Designing an antibody against a Spartinivicinus STAS domain

A tyrosine stood out on one helix of this target, a STAS domain-containing protein from Spartinivicinus, offering a binder both an aromatic ring and a hydroxyl. The binder was an antibody Fv with a heavy chain (HC) and a light chain (LC), each numbered sequentially. All structures and binding effects here came from computer models, and none was measured.

Target: MPLLTYNHLNARVFKAPPSIDSSTIHRLGKDITDSAADVVLDCRFTDYIDVTGFRWLMNIQEKQQYKGKDMALVNVTGDFLRLLSVLHANHLLQIYDDIESYITHKEYS

Starting design: VH: EVQLQQSGAELVRPGALVKLSCKASGFSIRDYAIHWVKQRPEQGLEWIGWIIVANGKTIYDPRFRGKASITADTSSNTAYLQLSSLTSEDAAVYYCATIEFDGTLITYYWGQGTTLTVSA VL: DIQMTQSPSSLFASLGGKVTITCKASQDVIILLAWFQHKPGKGPRLLIHYVDILAPGIPSRFSGSGSGRDYSFSISNLEPEDIATYYCLQNRPGNTFGGGTKLEIK

At the start, HC Ala33 and Ile52 lay against that tyrosine, the target's Tyr66. CDR-H3 reached target Trp56, Asn59 and Lys63, while the LC gathered around target Arg55, Phe54, His88 and Leu92.

The first mutant carried LC Arg92→Lys, and predicted binding held steady. The arginine in CDR-L3 had only grazed target Leu92, and the lysine grazed Met58 and Glu62 instead. One loosely engaged positive side chain apparently served as well as another, and the starting design stayed.

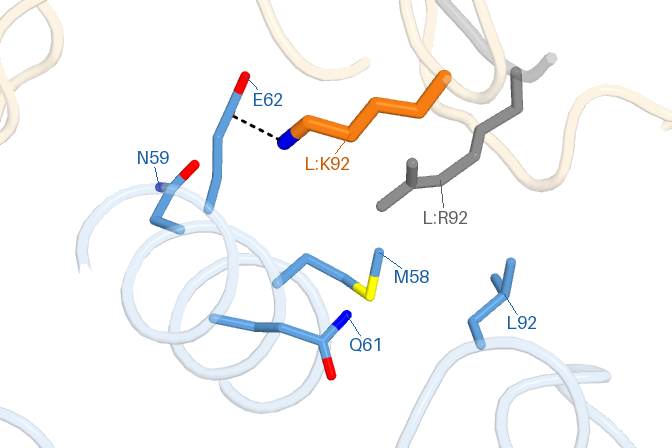
LC Arg92→Lys near target Met58, Glu62 and Leu92, with the old side chain gray, the new one orange and target residues blue. Each close-up shows one of several predicted models, with close polar atoms joined by dashes; the discussion ignores those that don't recur across predictions.

Combining HC Ile52→Val, Ala54→Gly and Gly103→Lys with LC Ile30→Leu was predicted to lower affinity. The original residues had touched target Gln65 and Tyr66, Lys67, Trp56, and His88 and Leu92, respectively. The mutant could not be placed reliably on the target, and no single mutation could be blamed.

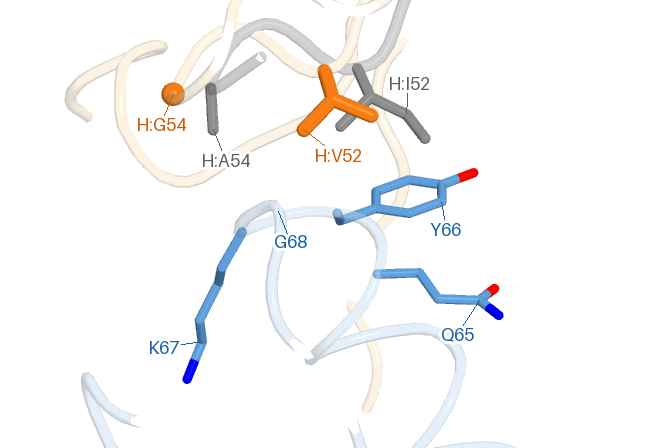
HC Ile52→Val and Ala54→Gly beside target Gln65, Tyr66, Lys67 and Gly68.

In silico, HC Val53→Pro with LC Ala55→Gly lowered affinity sharply. Neither original residue had a steady hold on the target, so contacts did not explain the result. Proline restricts a backbone and glycine loosens it, so either might have disturbed its loop.

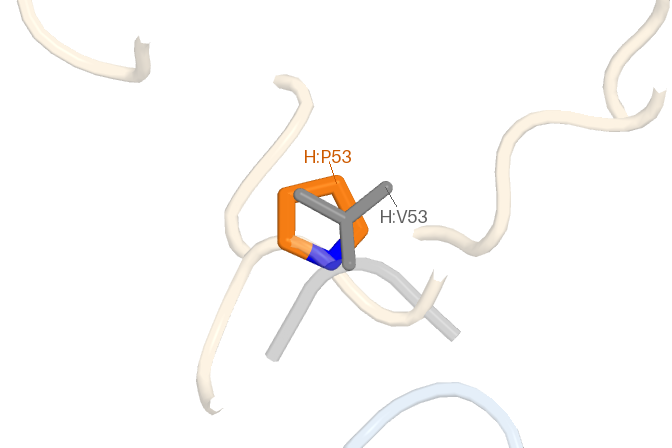
HC Val53→Pro, with no target residue close enough to draw.

HC Phe101→Ser with LC Arg92→Trp made for a much worse binder in the model. The phenylalanine had nestled against target Thr33, Trp56, Asn59 and Ile60, its backbone hydrogen-bonding to Lys63. Serine could hardly cover that surface, although the bulky LC tryptophan may also have contributed.

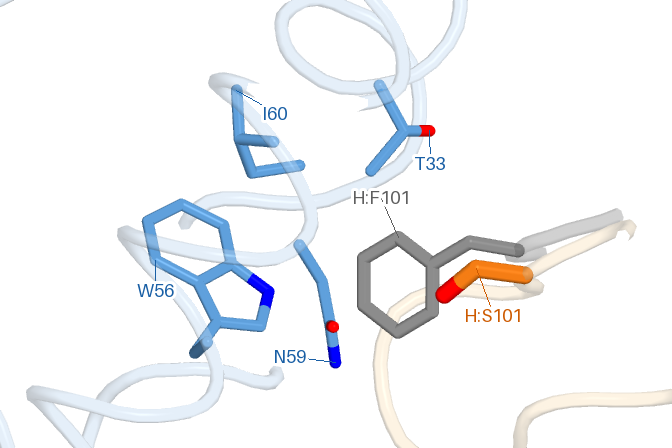
HC Phe101→Ser laid onto the earlier pose, near target Thr33, Trp56, Asn59 and Ile60.

HC Ala33→Val with Thr104→Ser was predicted to reduce affinity greatly compared with the best design so far. The alanine had sat against target Tyr66, while the threonine only brushed His26. A branched valine may have crowded the tyrosine, but the model gave no trustworthy arrangement to check.

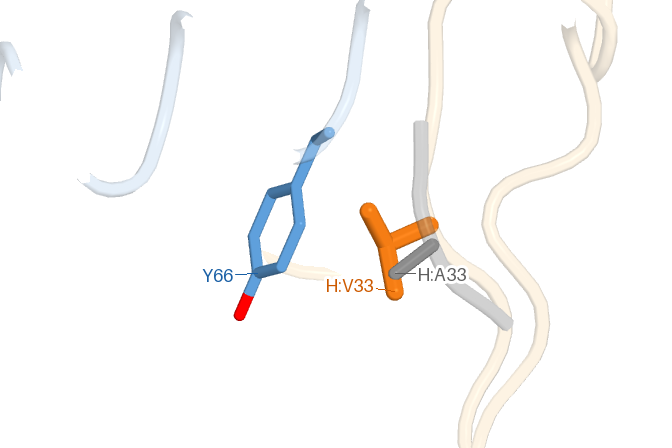
HC Ala33→Val laid onto the earlier pose, beside target Tyr66.

On its own, HC Ile52→Leu cut predicted binding heavily. The isoleucine in CDR-H2 had rested on target Gln65 and Tyr66, and the mutant found no convincing fit. Leucine is the same size but branches farther from the backbone, so shape probably mattered here.

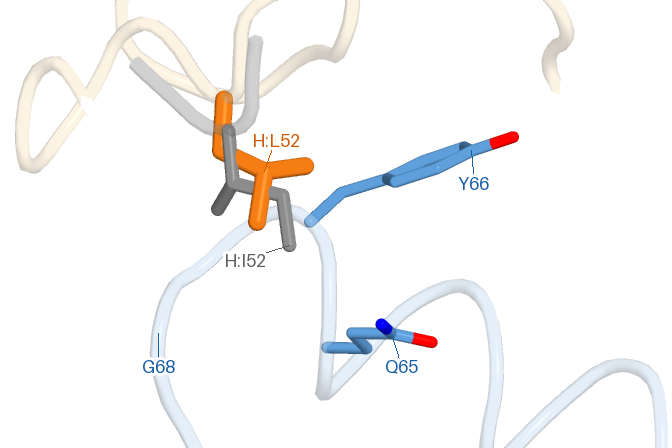
HC Ile52→Leu near target Gln65, Tyr66 and Gly68.

With HC Ile106→Gln, predicted binding improved. The isoleucine in CDR-H3 had merely leaned on target Asn59, whereas glutamine hydrogen-bonded to it, a natural pairing of two amides. Target Tyr66 also gained contacts with HC Tyr32 and Ile99 and a hydrogen bond with HC His35. HC Phe101 gave up target Trp56, Ile60 and its backbone bond to Lys63, so the interface seemed to have resettled. This became the best design so far.

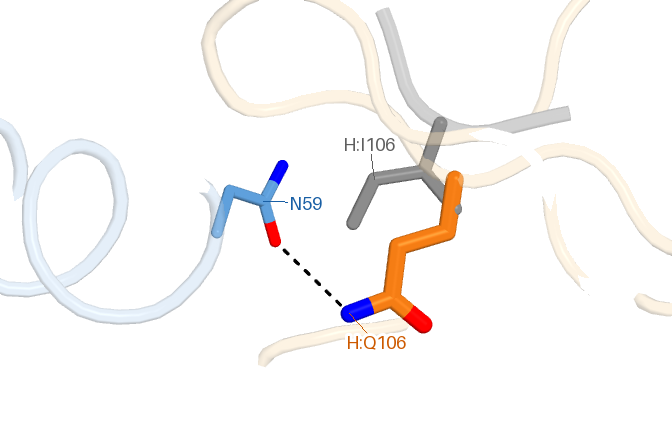
HC Ile106→Gln beside target Asn59.

HC Asp31→Tyr came out as affinity-lowering in the calculations. The aspartate in CDR-H1 had skimmed target Tyr66 and Lys67, and the new ring lay against Lys67. That closer contact perhaps failed to repay the loss of a negative charge near a lysine, and the aspartate stayed.

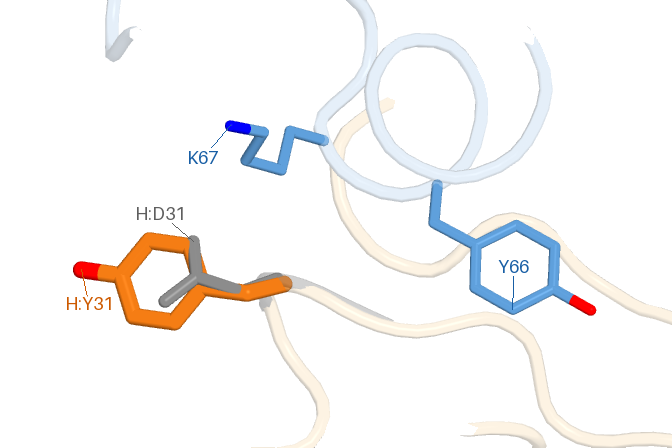
HC Asp31→Tyr near target Tyr66 and Lys67.

In the model, HC Gly103→Tyr with LC Ile53→Leu lowered affinity drastically. The glycine's backbone had by now been hydrogen-bonding to target Asn59, and the isoleucine had touched Arg55. A ring where there had been no side chain seemed the likelier problem, though neither mutation was tested alone.

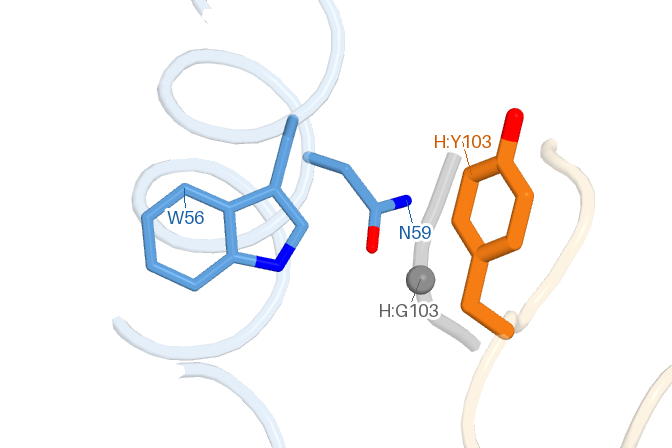
HC Gly103→Tyr near target Trp56 and Asn59.

HC Ile99→Asn made for a far worse predicted binder. The isoleucine had pressed against target Tyr66, and the mutant could not be positioned with confidence. A polar amide was probably a poor replacement for a hydrophobic surface beside that ring.

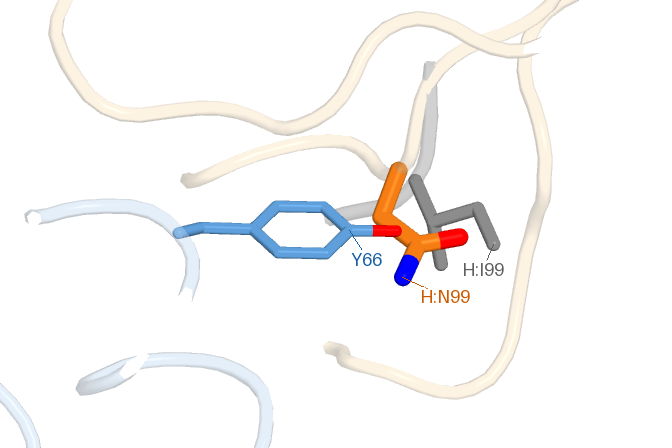
HC Ile99→Asn laid onto the earlier pose, beside target Tyr66.

HC Gly103→Trp with LC Asp28→Glu was predicted to reduce affinity severely. The glycine had supplied its backbone bond to target Asn59, while the aspartate had only a faint contact with His88. Lysine, tyrosine and tryptophan at HC 103 had now all appeared in poorer mutants, always with other mutations, suggesting that the loop needed glycine's small size or flexibility.

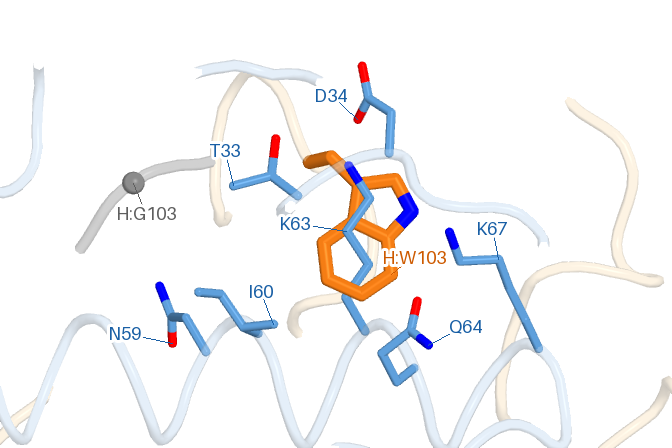
HC Gly103→Trp laid onto the earlier pose, near target Asn59, Ile60, Lys63 and Gln64.

Together, HC Ala33→Pro and LC Arg92→His weakened modelled binding a great deal. The alanine had touched target Tyr66, and the arginine had settled against target Leu92. Proline may have distorted CDR-H1, or histidine may have lacked the reach that arginine and lysine share.

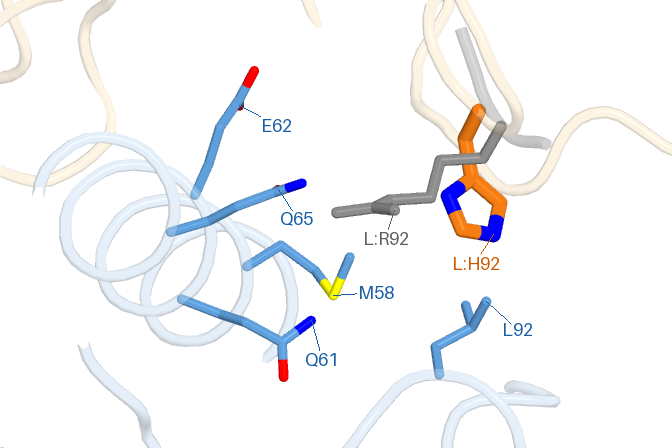
LC Arg92→His near target Met58, Glu62, Gln65 and Leu92.

For HC Ile52→Val with Thr104→Ile, the prediction was better binding. Valine kept isoleucine's early branch but only brushed target Gln65 through Gly68. Ile104 lay against target Arg55 and Trp56, as the threonine had come to do, and its greater hydrophobic surface plausibly suited them. HC Gln106 gained a hydrogen bond to target Glu62, and LC Tyr50 gained bonds to the backbone of Met58 and Asn59. HC Ala54 lost target Lys67, and HC Phe101 lost Asn59. Both mutations were carried forward, their shares of the credit unknown.

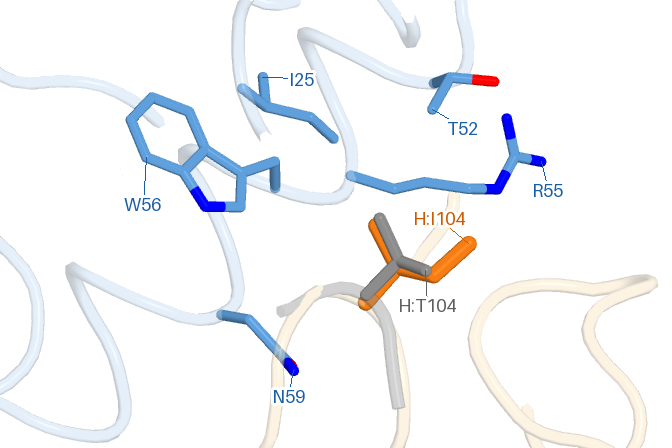
HC Thr104→Ile among target Ile25, Thr52, Arg55, Trp56 and Asn59.

HC Ser28→Asp, Ala33→Gly and Leu105→Tyr with LC Ile53→Leu scored as affinity-enhancing in the model. HC 28 had no steady target contact before or after, Tyr105 kept the backbone bond to target Asn59, and LC Leu53 stayed against Arg55. Gly33 eased away from target Tyr66 while HC His35 moved against the ring, perhaps using the freed space. HC Ala54 and Phe101 recovered their lost contacts, though HC Tyr32 left target Tyr66 and LC Tyr50 lost bonds to Glu62 and the Met58 backbone. All four mutations were kept, with none isolated as the cause. The presence of LC Leu53 here also pointed to HC Tyr103 as the earlier trouble.

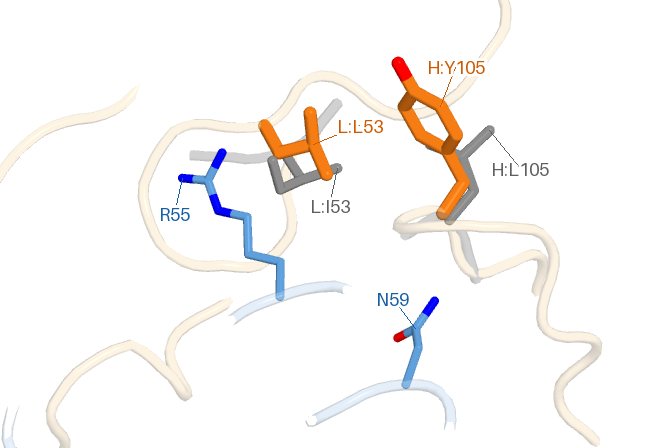
HC Leu105→Tyr and LC Ile53→Leu near target Arg55 and Asn59.

Against the best design so far, HC Gly33→Arg, Ile99→Leu and Tyr105→Ser with LC Tyr50→Gly was expected to lower affinity steeply. The first two positions had bordered target Tyr66, and the third had bonded to Asn59. LC Tyr50 had spanned target Arg55, Met58 and Asn59 with close contacts and hydrogen bonds. Removing that ring or crowding Tyr66 with arginine could each have sufficed, and no dependable complex emerged.

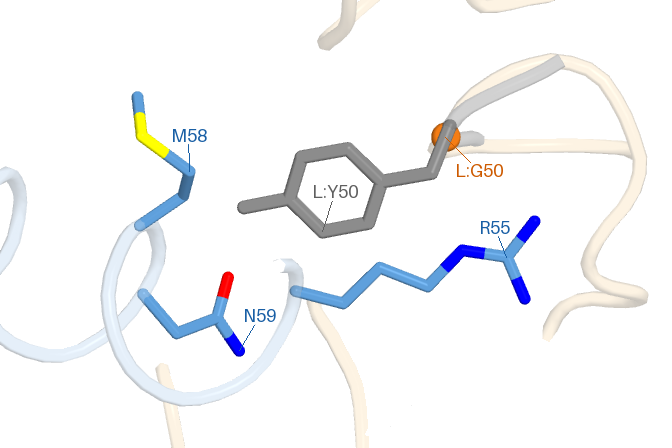
LC Tyr50→Gly laid onto the earlier pose, near target Arg55, Met58 and Asn59.

The best design overall carried HC Ser28→Asp, Ala33→Gly, Ile52→Val, Thr104→Ile, Leu105→Tyr and Ile106→Gln, plus LC Ile53→Leu. It was predicted to bind far better than the start, with a confidently modelled interface.

Final design: VH: EVQLQQSGAELVRPGALVKLSCKASGFDIRDYGIHWVKQRPEQGLEWIGWIVVANGKTIYDPRFRGKASITADTSSNTAYLQLSSLTSEDAAVYYCATIEFDGIYQTYYWGQGTTLTVSA VL: DIQMTQSPSSLFASLGGKVTITCKASQDVIILLAWFQHKPGKGPRLLIHYVDLLAPGIPSRFSGSGSGRDYSFSISNLEPEDIATYYCLQNRPGNTFGGGTKLEIK

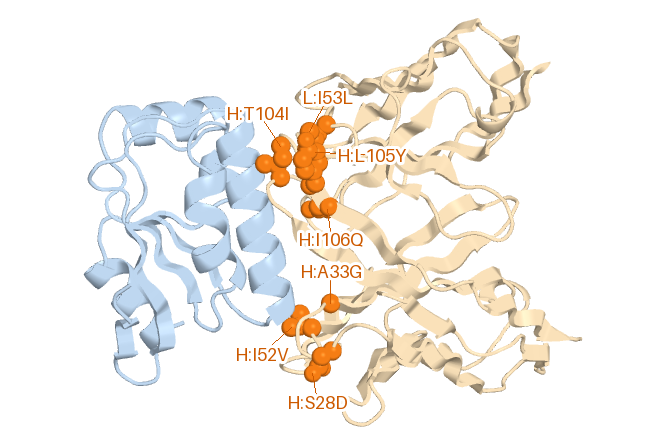
The whole final complex, with the target pale blue, the binder pale orange and side chains that differ from the start as orange spheres.

The predictions favored a snug pocket for target Tyr66, with hydrophobic HC Ile99, aromatic Trp50 and Phe101, a hydrogen bond from His35, a tiny residue at HC 33 and valine or isoleucine at HC 52. Target Asn59 was best served by hydrogen bonds from HC Gln106, which also reached Glu62, from LC Tyr50 and from the backbone of HC 103 to 105. The favored design met target Arg55 with a salt bridge from LC Asp52 and nonpolar contact from HC Ile104 and LC Leu53. Aliphatic LC residues 30 to 32 covered target Phe54, Met58 and Leu92, and LC Asp28 bonded to His88.

The clearest things to avoid were leucine at HC 52, asparagine at HC 99 and tyrosine in place of HC Asp31. With less certainty, since they came in combinations, the predictions also disfavored bulk at HC 33 or 103, prolines in CDR-H1 or CDR-H2, and removing the rings of HC Phe101 or LC Tyr50.